The target was the acylphosphatase-like domain of MJ0553 from Methanocaldococcus jannaschii.

Target sequence: TYELIIYGRVQHVGFRDRIEHIGRGLGISGVVYNHKDGTVRILANFDDEEIKELFKKSIKALEKKDKLIKIEKIEEKELNAYIEFPEGISRLSSDDILE

Starting nanobody, numbered sequentially: EVQLVESGGGLVQPGGSLRLSCAASGRTSSIKEEAWYRQAPGKGRELVAGITNKGIIVYADSVKGRFTISRDNAKNTLYLQMNSLRPEDTAVYYCVASLVADIMGLINGNPPDPYWGQGTLVTVSS

Predicted complex (target, then binder):
């Protein structure tokens, strides 16, 4: 399971909804949420490296489609844990995780 | 306040199974996450498995495929089914509940605002 950390102007600009759409189209299970440090975080499982790279590329392409979105950096970390998600990629609210 | 009482530990042969239970009482409706941690003698406490109120489940890589976490909401009881047990699974197992959801805190061994049970010993030895 991977954590992606997305820096930039990414909160309050419809970004999570677009990531959710992209991930569902690629068959990715996971969650996307706003973090209190201003980043957007994604916890996800990927079937292979090719799908992970396509997901990241598709997310970066959102900057070209929407002037409100600016992506400064995407960091990636493989976790020492496996996460089971109840469905495909979905948003979590502040009630579900830390802001 | 939340109170947690673990049970189900004991001595078992390698390859065997045990089911741990963690009965919760008090302000159980405020719980956002629950987990099992374990601590072997001379080692730090590590995550075994966790579950959130939204159905997200986490396993340490070392137990994936062998252990199953579950929850009975009607009984406010958390379970850990441990199969294919190995000597390295020997530890005191602790139940934890958090009133704040932080999946990464859970994974990193820093559950937020935690309430801990007393622990139950699991020994895996021939």
């Amino acid at each position: 399971t991977y954590e992606l950390i997305i820096y930039g102007r990414v909160q309050h600009v419809g970004f999570r909804d677009r990531i959710e759409h992209i991930g569902r189209g690629l068959g990715i299970s996971g969650v996307v949420y706003n973090h209190k440090d201003g980043t957007v975080r994604i916890l996800a499982n990927f079937d292979d490296e090719e799908i992970k790279e396509l997901f990241k590329k598709s997310i970066k392409a959102l900057e070209k489609k929407d002037k409100l979105i600016k992506i400064e950096k995407i960091e990636e970390k493989e976790l020492n844990a496996y996460i089971e998600f109840p469905e495909g990629i979905s948003r979590l609210s502040s009630d579900d995780i830390l802001e | 306040e939340v109170q947690l009482v673990e049970s189900g530990g004991g001595l078992v042969q390698p390859g065997g199974s045990l089911r741990l239970s963690c009965a919760a009482s008090g302000r159980t409706s405020s719980i956002k996450e629950e987990a099992w941690y374990r601590q072997a003698p001379g080692k730090g406490r590590e995550l075994v498995a966790g579950i959130t109120n939204k159905g997200i489940i986490v396993y340490a890589d070392s137990v994936k495929g062998r252990f199953t976490i579950s929850r009975d909401n009607a009984k406010n009881t958390l379970y850990l089914q441990m199969n294919s047990l190995r000597p390295e699974d020997t530890a005191v197992y602790y139940c934890v509940a958090s009133l704040v959801a932080d999946i990464m805190g859970l994974i990193n061994g820093n559950p937020p605002d935690p309430y801990w049970g007393q622990g139950t010993l699991v020994t895996v030895s021939s």

All structures and binding outcomes here were predicted from models of the interface, not measured.

Against the starting design, the pair A101E and I103W likely lost on binding. In CDR3, A101 had rested on target D96 and shared a backbone hydrogen bond with target L98, while I103 lay against target L43 and I97. The variant could not be placed reliably on the target, so neither the added charge nor the added bulk could be blamed.

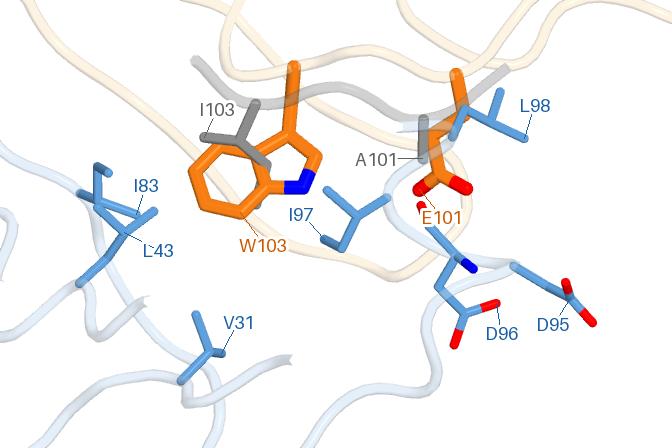
I103W and A101E, with old side chains in gray, new ones in orange and target residues, including L43, D96, I97 and L98, in blue. In every panel, a dashed line is a polar contact in that particular model; the discussion ignores those that don't recur across predictions.

Calculations indicated that I103V with M104H disfavored complex formation. In CDR3, M104 had spanned target E3, L43 and L79; histidine instead hydrogen-bonded to E3 and touched target E99. Valine traded target L43 and I97 for L98, and framework D61 lost its packing against target N80 and A81. One new polar bond perhaps could not repay the lost packing, and the start remained the current lead.

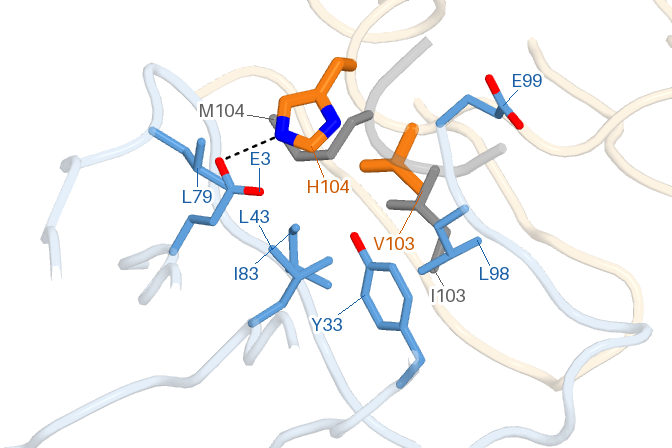
M104H and I103V beside target E3, L43, L79, L98 and E99.

Introducing I56M and V100W was predicted to raise binding. In CDR2, I56 had only grazed the target, whereas the longer, flexible methionine settled against target I83 and F85. CDR3 position 100 touched target L98 with either side chain. The new hydrophobic packing offered a plausible explanation, though the mutations were not separated. This variant became the current lead despite losing the A101 backbone bond and the I103 contact with target L43.

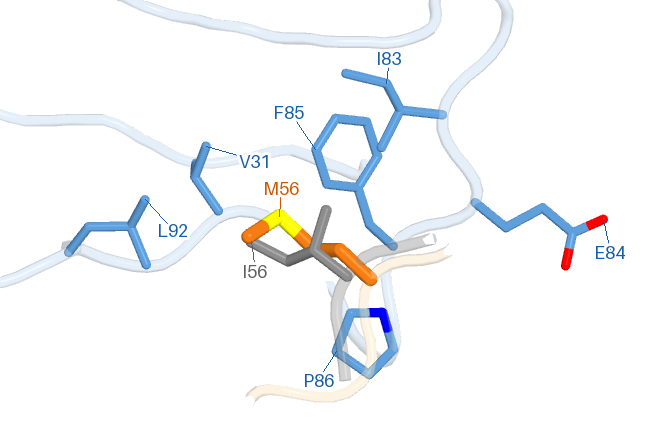
I56M beside target V31, I83, F85 and P86.

Once K32R, W100V and A101L were introduced, the nanobody became a tighter binder in the model. R32 in CDR1 brushed target L98 where lysine had made no lasting contact, while the restored V100 gave up tryptophan's contact with that residue. L101 skimmed target L92 and I97, touching as lightly as alanine had. These faint contacts did not explain the gain, but all three mutations were carried forward.

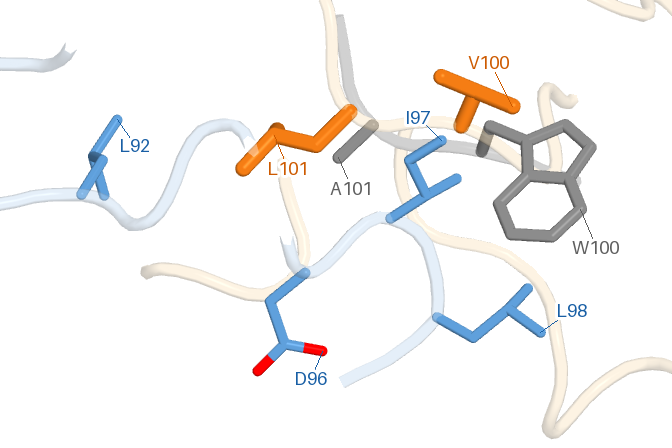
W100V and A101L near target L92, D96, I97 and L98.

M56Y probably impaired binding. Methionine had been nestled against target V31, I83 and F85. Tyrosine kept V31 and F85, added target P86 and a hydrogen bond to target S90, but left I83. Since contacts were also gained elsewhere, the rigid ring may simply have fitted this hydrophobic patch less well. M56 stayed.

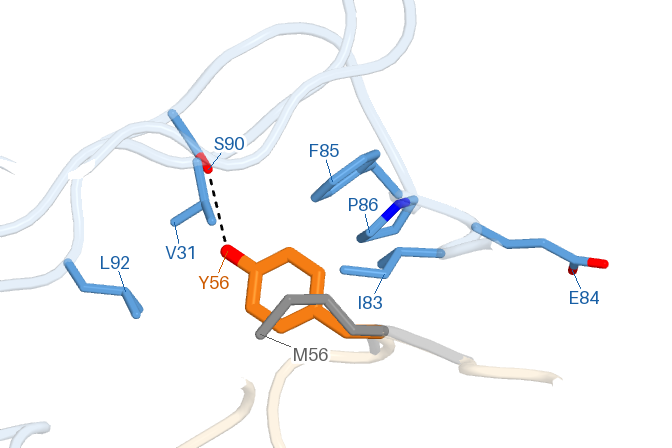
M56Y among target V31, I83, F85, P86 and S90.

Against the current lead, the CDR2 combination K54L, M56I and V58I likely tied on binding. Position 54 only skirted target P86 and L92 as either residue, and position 58 stayed on target I83. I56 loosened methionine's hold on the hydrophobic patch, possibly offset by new bonds from binder R32 to target D95 and D96. The variant was set aside.

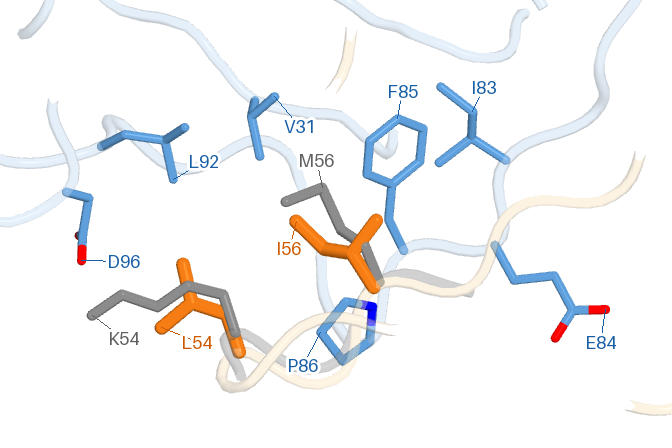
M56I and K54L near target V31, I83, F85, L92 and D96.

Calculations indicated that L99M with I103F strongly disfavored complex formation. In CDR3, M99 lost leucine's light touch on target L98, and phenylalanine pressed on target I83, which isoleucine had only brushed. Meanwhile binder M56, M104 and I107 lost target I83, L79 and A81, respectively. The ring may have displaced its neighbors, although it was not tested alone.

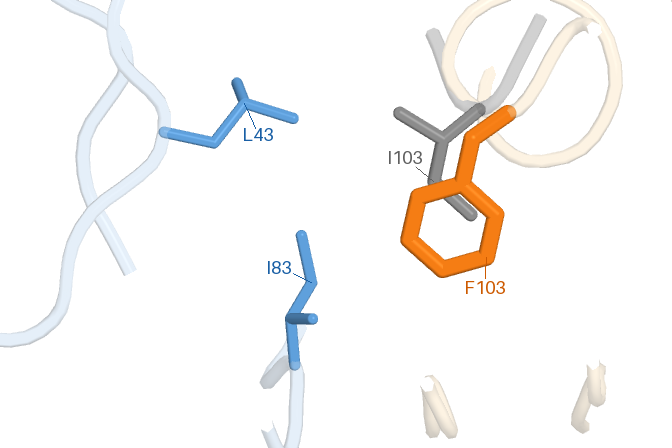
I103F with target L43 and I83.

Introducing V58F and M104W was predicted to lower binding sharply. F58 still met target I83, and W104 kept methionine's partners while adding a hydrogen bond to target Y33. However, framework D61 lost its backbone bond to target N80 and its packing on N80 and A81. The added bulk may have levered that part of the interface apart.

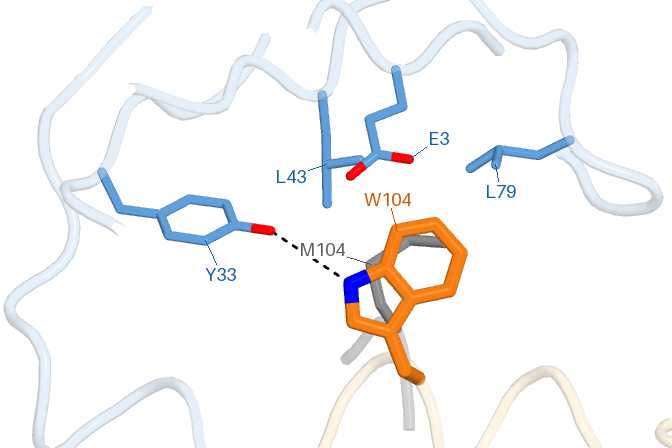
M104W among target E3, Y33, L43 and L79.

Once V58I was introduced alone, the nanobody became a slightly tighter binder in the model. This CDR2 side chain sat on target I83 before and after, and binder I103 regained its packing against target L43. One extra carbon plausibly filled the space beside the target strand a little better. The variant became the current lead.

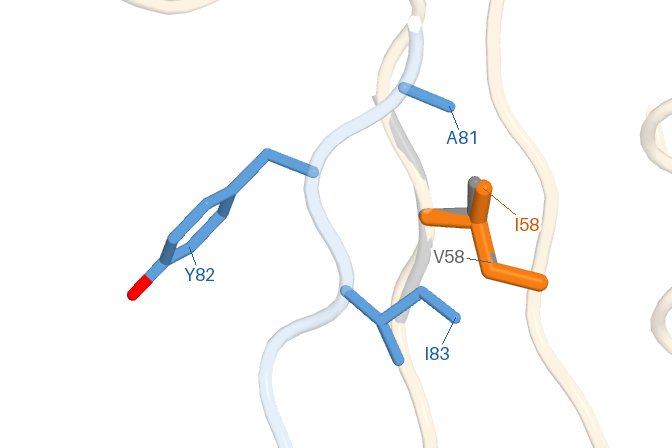
V58I beside target A81, Y82 and I83.

L101T appeared to impair predicted binding. In the current lead, this CDR3 leucine leaned on D96 in a target helix; threonine moved to neighboring D95 and hydrogen-bonded to it. Binder K54 lost its salt bridge to D96, and V100 left target E99. New polar contacts, including a salt bridge from binder R32 to D95, apparently did not compensate, so leucine stayed.

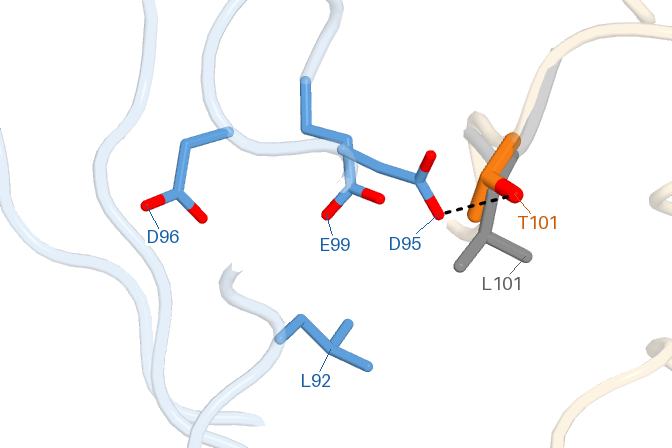
L101T near target D95, D96 and E99.

Against the current lead, I58F likely lost on binding. The ring still lay on target I83, but binder K54, D61 and V100 lost packing against target D96, A81 and E99, respectively. This single mutation suggested that the site had room for isoleucine, whereas an aromatic ring shifted the binder's seating.

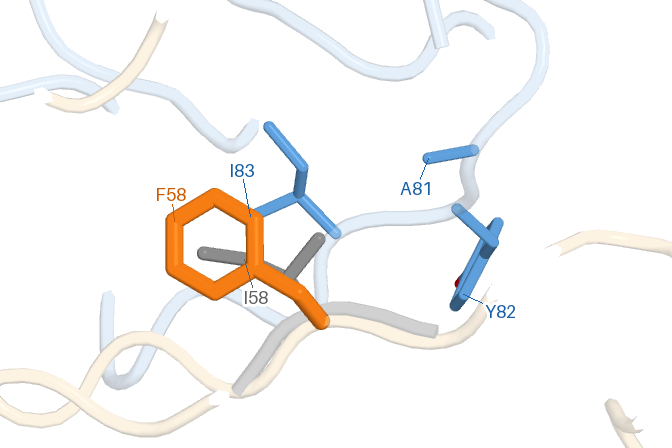
I58F beside target A81, Y82 and I83.

Calculations indicated that K54L with I58Y strongly disfavored complex formation. Leucine exchanged the salt bridge to target D96 for contact with target L92. Tyrosine stayed on target I83, but binder M56 came off that residue and D61 lost its backbone bond to target N80. K54L had been tolerated in an earlier combination, so suspicion fell more on the ring, though the lost charge could have contributed.

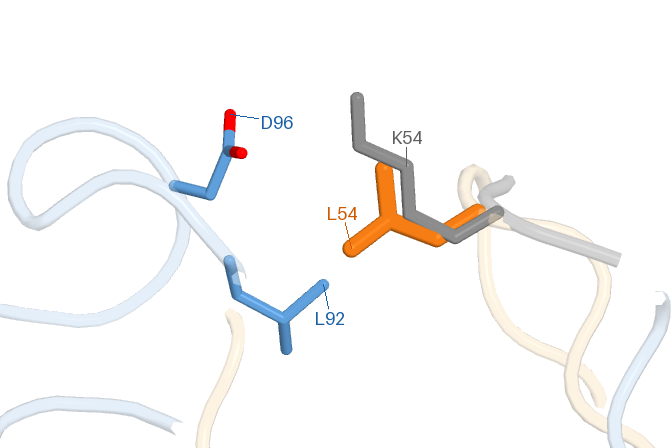
K54L with target L92 and D96.

Introducing M56V, I57Y and I107W was predicted to lower binding greatly. M56 had covered the hydrophobic patch, its CDR2 neighbor I57 had paired backbones with target E84, and I107 in CDR3 had rested on target A81 and I83. Altering all three perhaps spoiled the fit along that strand, but no trustworthy pose emerged to show how.

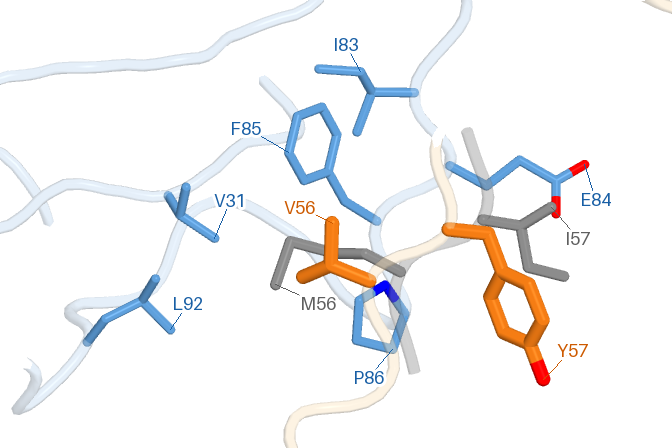
M56V and I57Y with target V31, I83, E84 and F85.

Once M56H and I57V were introduced, the modelled binder was neither tighter nor weaker. Histidine kept target V31 and F85 and swapped I83 for P86, so leaving I83 was not always costly. Valine preserved the bond to target E84, as expected of a main-chain interaction. New hydrogen bonds from binder R32 to the backbone of target I97 and E99 may have balanced lost CDR3 packing. The current lead stood.

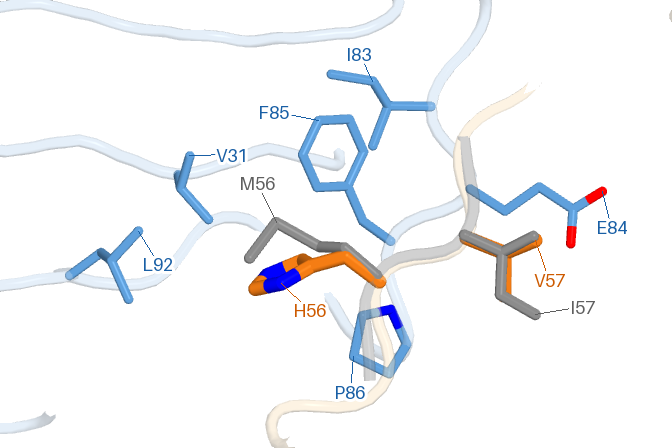
M56H and I57V among target V31, I83, E84, F85 and P86.

Together, K54R, G55F and I103W probably made no difference to predicted binding. Arginine moved the salt bridge from target D96 to E87. F55 reached target E87, S90, L92 and D96 from a CDR2 position where glycine had hardly touched anything, and W103 extended from target L43 to Y33, I97 and L98. These additions may have been cancelled by losses along the strand, including the bond from binder D61 to target N80. None was kept.

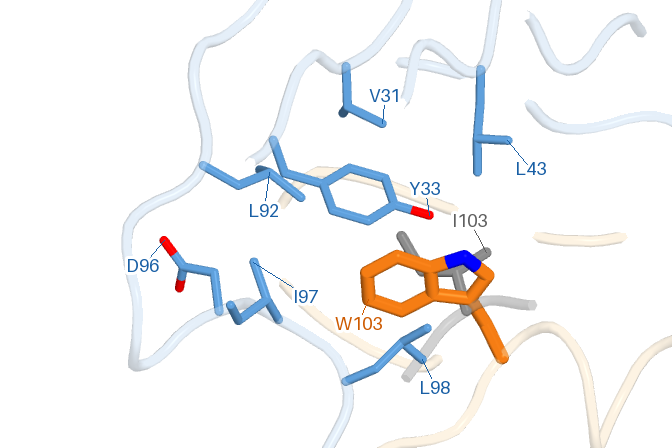
I103W among target Y33, L43, I97 and L98.

The best design overall carried K32R, I56M, V58I and A101L. It was predicted to bind far better than the start, with moderate confidence in its modelled interface.

Final sequence: EVQLVESGGGLVQPGGSLRLSCAASGRTSSIREEAWYRQAPGKGRELVAGITNKGMIIYADSVKGRFTISRDNAKNTLYLQMNSLRPEDTAVYYCVASLVLDIMGLINGNPPDPYWGQGTLVTVSS

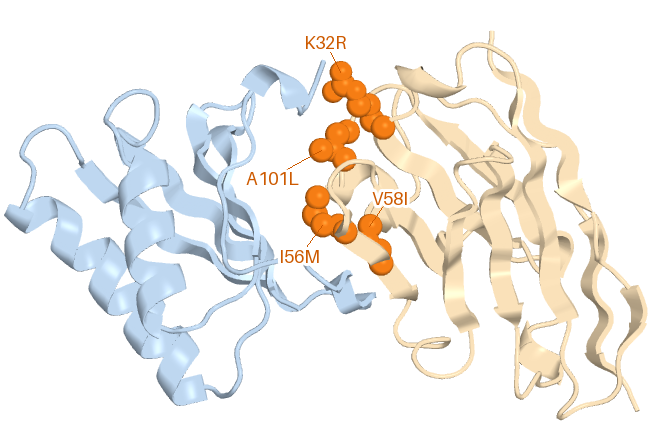
The final complex, with the target in pale blue, the binder in pale orange and the side chains that differ from the start as orange spheres.

The predictions favored a binder that paired its backbone at positions 57, 59 and 61 with target E84, Y82 and N80, and surrounded target I83 with aliphatic side chains: methionine at 56 and isoleucine at 58 and 107. Next to these, binder I103 and M104 covered target L43, with M104 also reaching E3 and L79. At target D96, the favored arrangement combined a salt bridge from K54 with leucine rather than threonine at 101, although position 54 changed without net cost in some combinations.

The clearest things to avoid were aromatic rings at 58 and tyrosine at 56. Replacements at 103, 104 and 107 never improved predicted binding, but were tried only alongside other mutations. Extra hydrogen bonds or bulk were no guarantee of progress, and no variant that loosened binder D61 from target N80 or A81 came out ahead.